Substitutions in a minibinder against a DUF1330 domain-containing protein

The target was a DUF1330 domain-containing protein: MPAYVVLTREHTHDAQEMQRYSEKAKAAREGHDPQPLAFYGDFEVLEGSAMEGAVILRFPNMAAARAWYESPAYQEARKHRFLGADYRVFMVEGLEEA

The starting design was an 83-residue minibinder: SFSGLSKKEKAELVAIFRPRRAVQVVIKGILEKKLNRLKKKKAKNGGKKADKIQKQIETVTRQVPKKIDAIAAYRFMIELLQR

Nothing was measured at the bench; all structures and effects on binding were a model's predictions.

The first variant put glutamate in place of Arg75, on the binder's second helix. The arginine had hydrogen-bonded to the backbone of target Ser22 and rested against target Lys26. This substitution was predicted to stabilize the complex. Glu75 formed a salt bridge with Lys26, while binder Lys28 gained a hydrogen bond to target Gln19 and binder Ile68 lost touch with target Ala15. Exchanging a positive charge for a negative one beside a lysine probably turned repulsion into attraction. This variant became the template, the design on which further substitutions were made.

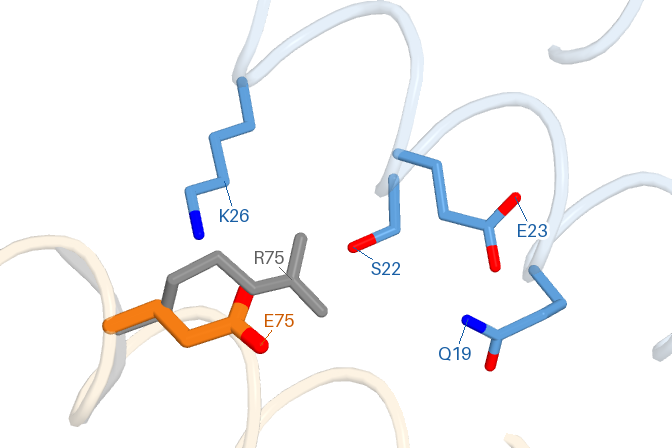
Glutamate (orange) in place of binder Arg75 (gray), with target Gln19, Ser22, Glu23 and Lys26 in blue. Only one of the repeated predictions is pictured each time, with dashes for its possible hydrogen bonds; the text follows the consensus of the predictions, so the two can differ.

Next came histidine in place of Asp69, on the same helix, where the aspartate made a salt bridge with target Arg9 and lay against target Tyr40. The change was expected to hurt. His69 still touched both residues and hydrogen-bonded to Arg9, but the salt bridge was gone. A mostly neutral histidine was presumably a poorer partner for arginine than a carboxylate.

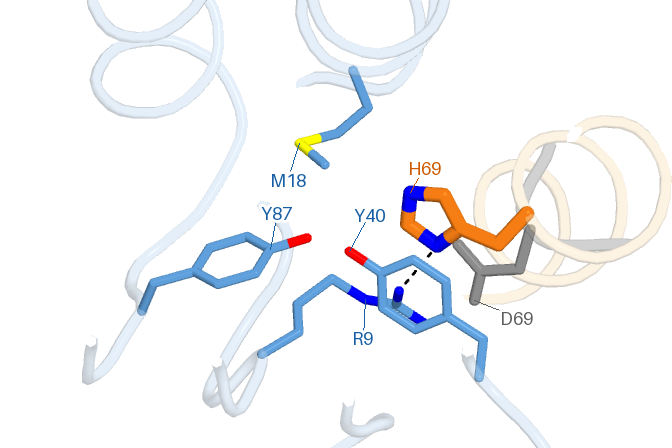
Histidine in place of binder Asp69, with target Arg9, Met18, Tyr40 and Tyr87.

Binder Phe76 sat among target Arg29, Pro34, Pro36 and Phe39. Glutamine in its place was predicted to destabilize the complex severely. The binder could no longer be placed reliably on the target, so there were no new contacts to read. A polar amide was probably ill suited to this largely hydrophobic patch.

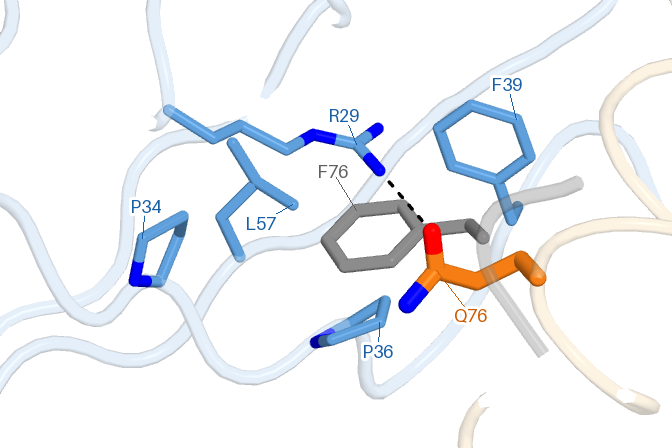
Glutamine in place of binder Phe76, with target Arg29, Pro34, Pro36 and Phe39.

Another variant carried tryptophan in place of Ile68, which leaned on Met18 and Gln19 in a target helix. Predicted binding suffered. The tryptophan hydrogen-bonded to Gln19 and reached target Glu23, but left Met18. The new contacts apparently did not repay the loss of nonpolar packing against the methionine.

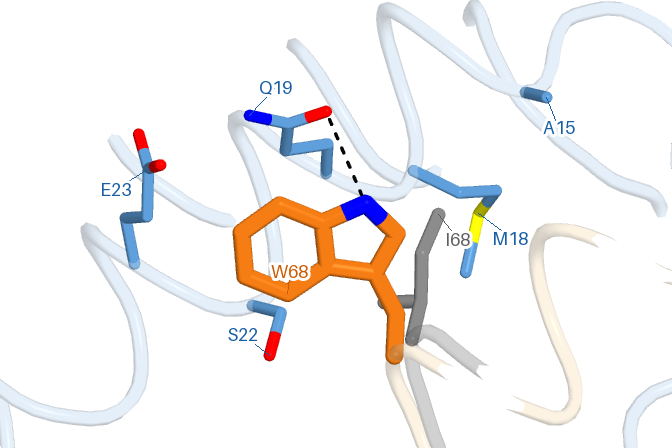
Tryptophan in place of binder Ile68, with target Met18, Gln19 and Glu23.

Valine was then tried in place of Ala72, whose methyl group met target Phe39. It was predicted to destabilize the complex. Val72 still met Phe39, but binder Ile68 lost target Met18, binder Phe76 lost target Pro34, and the salt bridge from binder Glu75 to target Lys26 broke. The larger, branched side chain may have pushed the helix out of its close fit.

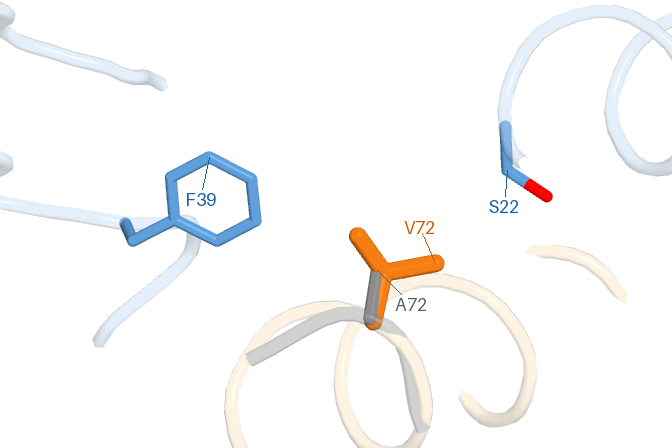
Valine in place of binder Ala72, with target Ser22 and Phe39.

Toward the end of the second helix, glutamine went in place of Glu79, the salt-bridge partner of target Arg29. The predicted stability hardly moved. Gln79 hydrogen-bonded to Arg29 and to the backbone of target Lys26. Elsewhere, binder Ile68 and Phe76 picked up target Ala15 and Leu57 respectively, binder Glu75 traded its salt bridge for simple contact with Lys26, and binder Lys28 lost its hydrogen bond. Gains and losses seemed to cancel, and the template kept Glu79.

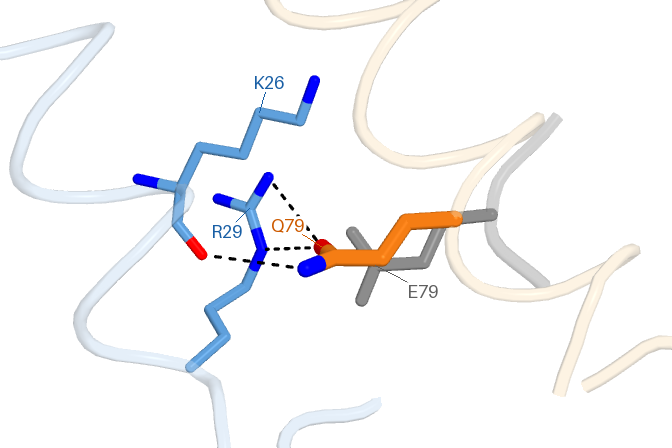
Glutamine in place of binder Glu79, with target Lys26 and Arg29.

Aspartate in place of Glu75 shortened the side chain that paired with target Lys26. This was expected neither to help nor to hurt. Asp75 lay against the lysine and preserved the salt bridge, suggesting that charge mattered more here than reach. Glutamate stayed in the template.

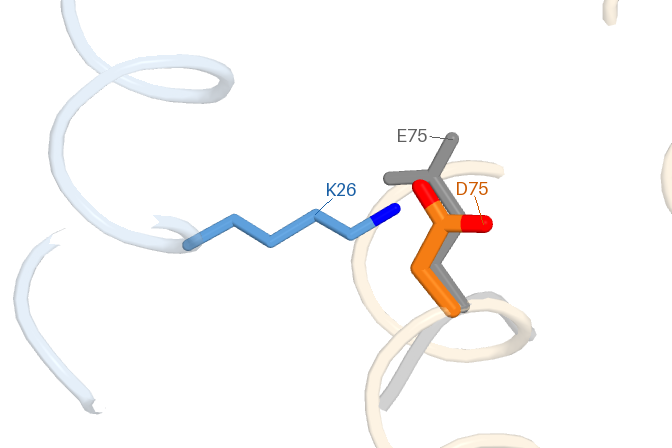
Aspartate in place of binder Glu75, with target Lys26.

The next variant had isoleucine in place of Asp69, the residue that paired with target Arg9 and touched target Tyr40. It was expected to hurt badly, and no trustworthy arrangement of the complex emerged. The likely trouble was that a hydrocarbon side chain could offer the arginine neither an opposite charge nor a hydrogen bond.

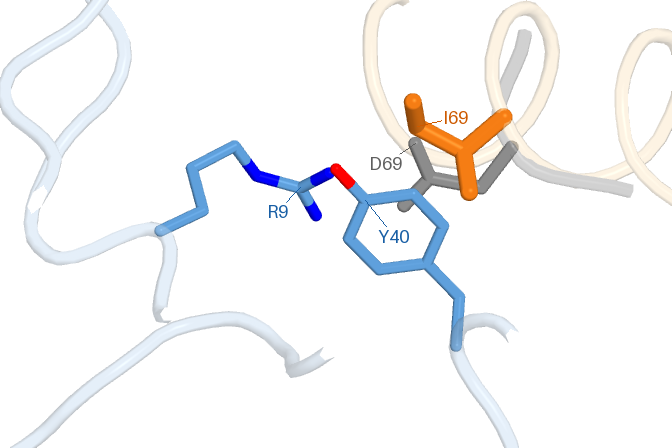
Isoleucine in place of binder Asp69, with target Arg9 and Tyr40.

Leucine in place of Phe76 put an aliphatic side chain where the ring had met target Arg29, Pro34, Pro36 and Phe39. The complex was predicted to be about as stable as before. Leu76 held on to Pro36 and Phe39 only. Binder Thr61 gained contact with target Thr12 and His13, while binder Leu80 left Pro36 and binder Lys28 lost its bond to target Gln19. The patch seemed to need hydrophobic character more than an aromatic ring. The template retained Phe76.

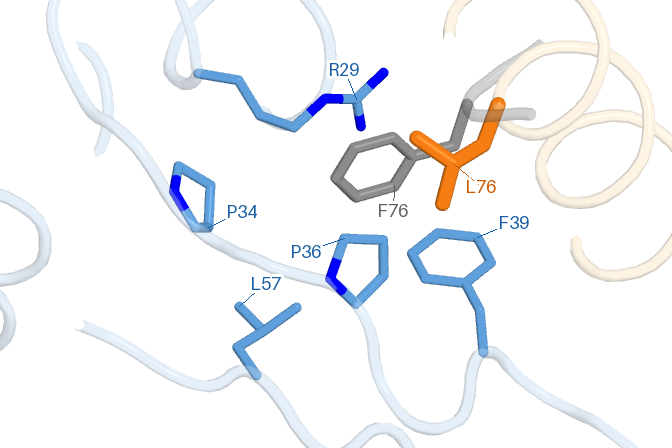
Leucine in place of binder Phe76, with target Arg29, Pro34, Pro36 and Phe39.

Earlier in the second helix, valine went in place of Pro65, which in the template touched target Thr12. This was predicted to stabilize the complex greatly. Val65 nestled against target Thr12, Ala15 and Met18, and binder Thr61 and Arg62 gained contacts with target Ala15 and Glu52 respectively. Valine probably filled this nonpolar spot better, and it may also have relieved the helix, since proline lacks the backbone hydrogen that helical bonding uses. The variant, carrying Val65 and Glu75, became the template.

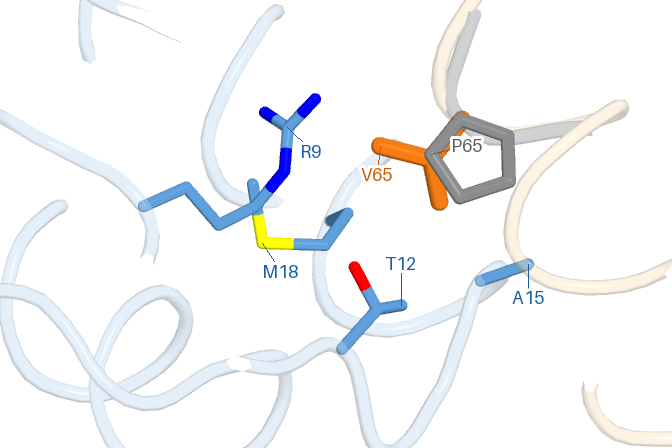
Valine in place of binder Pro65, with target Thr12, Ala15 and Met18.

On that template, tyrosine was put in place of Thr61, which rested on target Ala15. A large loss of stability was predicted. Yet Tyr61 touched target His13, Asp14 and Ala15 and hydrogen-bonded to their backbone, so the contacts did not explain the result. Perhaps the bulky ring was costly to accommodate where the target's loop entered a helix.

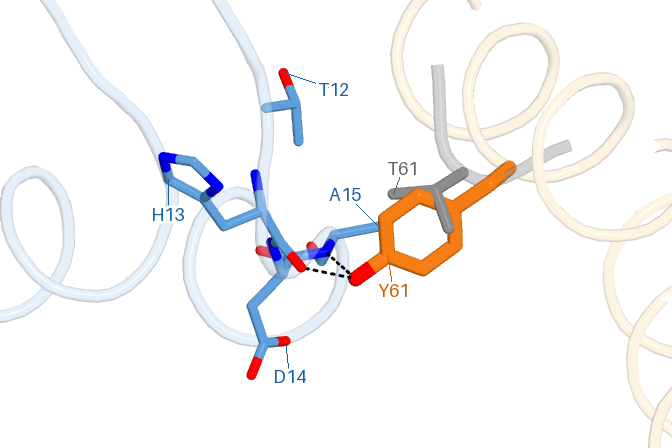
Tyrosine in place of binder Thr61, with target His13, Asp14 and Ala15.

Aspartate in place of Glu75 then came up again, now alongside Val65, with the glutamate both lying against target Lys26 and forming a salt bridge to it. Predicted binding was essentially unchanged. Asp75 kept both interactions, so either acid appeared to serve, and the template stayed as it was.

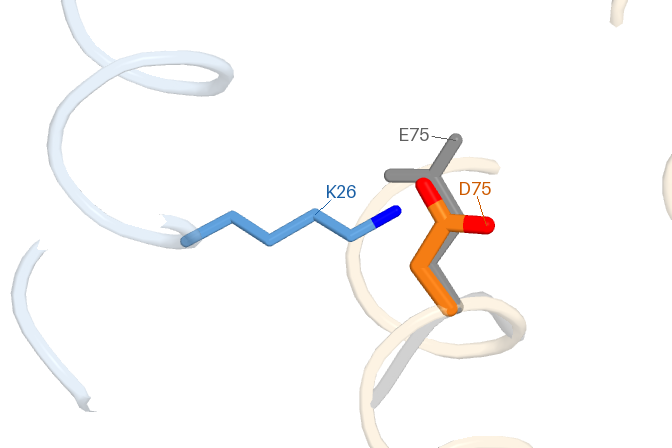
Aspartate in place of binder Glu75, shown with target Lys26.

At the binder's N-terminus, glutamine went in place of Ser1, which only grazed target Gln35. The effect was expected to be neutral. Gln1 settled against target Gln35 and Pro36 and hydrogen-bonded to the proline's backbone. Contacts made by a presumably mobile chain end may have been worth little, and the substitution was not carried forward.

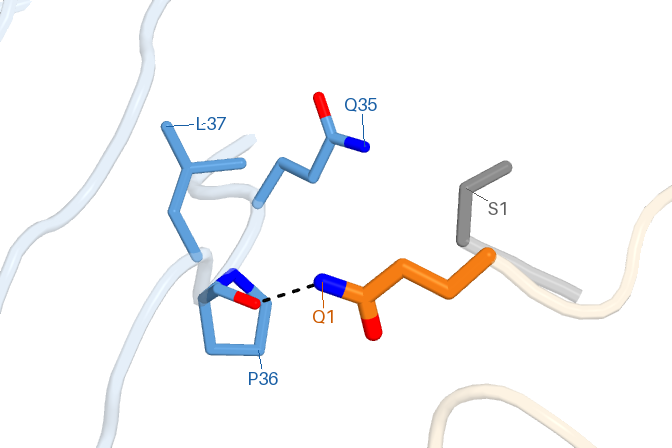
Glutamine in place of binder Ser1, with target Gln35, Pro36 and Leu37.

Asparagine in place of Ile68 brought a small polar group to the position that touched target Met18 and Gln19. It was predicted to destabilize the complex. Asn68 stayed against Gln19 and made a hydrogen bond to target Ser22, but no longer reached Met18. As with tryptophan, a hydrogen bond seemed a poor trade for packing on the methionine.

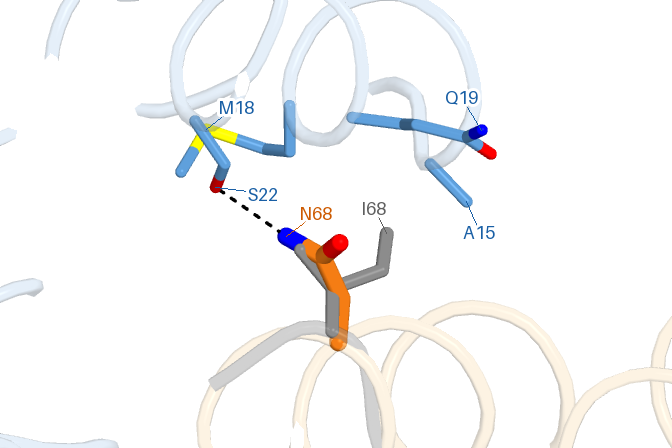
Asparagine in place of binder Ile68, with target Met18, Gln19 and Ser22.

Then came tryptophan in place of Glu75, the acid that lay along target Lys26 and paired with its charge. This variant was expected to hurt binding. The indole still rested on the lysine but could form no salt bridge, which again suggested that the negative charge was what counted there.

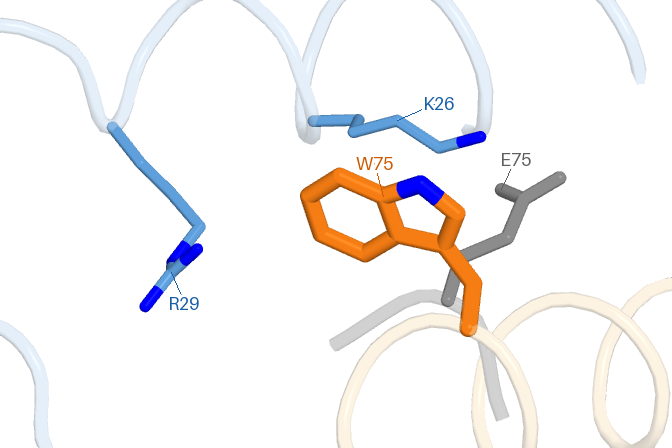
Tryptophan in place of binder Glu75, with target Lys26 and Arg29.

Histidine was also tried in place of Ile68, the neighbor of target Met18 and Gln19. The prediction was a much less stable complex. His68 touched target Ala15 and Gln19 and hydrogen-bonded to the latter. Like the other replacements here it lost Met18, the likely common cause, although the contacts did not show why histidine cost the most.

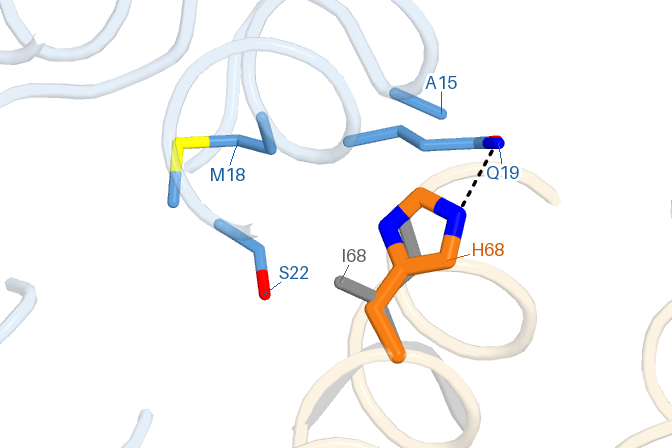
Histidine in place of binder Ile68, with target Ala15, Met18 and Gln19.

The best design of the series carried valine in place of Pro65 and glutamate in place of Arg75, and was predicted to form a far more stable complex than the start. Its sequence was: SFSGLSKKEKAELVAIFRPRRAVQVVIKGILEKKLNRLKKKKAKNGGKKADKIQKQIETVTRQVVKKIDAIAAYEFMIELLQR

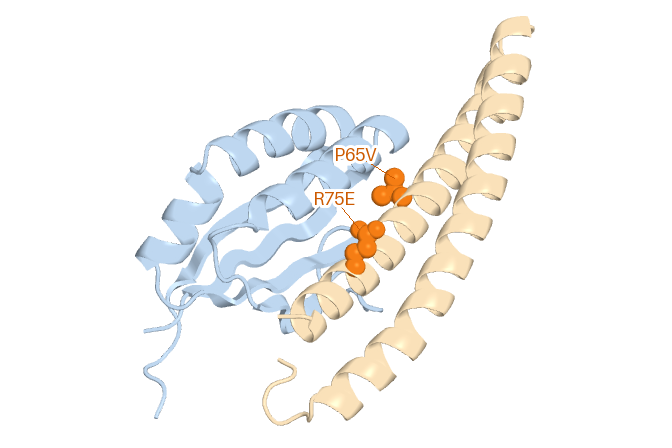
The whole final complex, with the target pale blue, the binder pale orange, and binder Val65 and Glu75 as orange spheres.

What the predictions favored against this target was an interface carried by the binder's second helix, combining fitted hydrophobic side chains with well-placed acids. On the nonpolar side, they favored valine at position 65 against target Thr12, Ala15 and Met18, isoleucine at 68 against target Met18, a small alanine at 72 against target Phe39, and phenylalanine or leucine at 76 against target Pro36 and Phe39. For the charges, they favored aspartate at 69 opposite target Arg9 and either acid at 75 opposite target Lys26, while target Arg29 accepted glutamate or glutamine at 79.

The things to avoid in the binder, by the same predictions, were tyrosine at 61, proline at 65, added bulk at 72, loss of the negative charge at 69 or 75, and a polar side chain at 76. At 68, they consistently disfavored side chains that gave up target Met18, even when a new hydrogen bond came in return.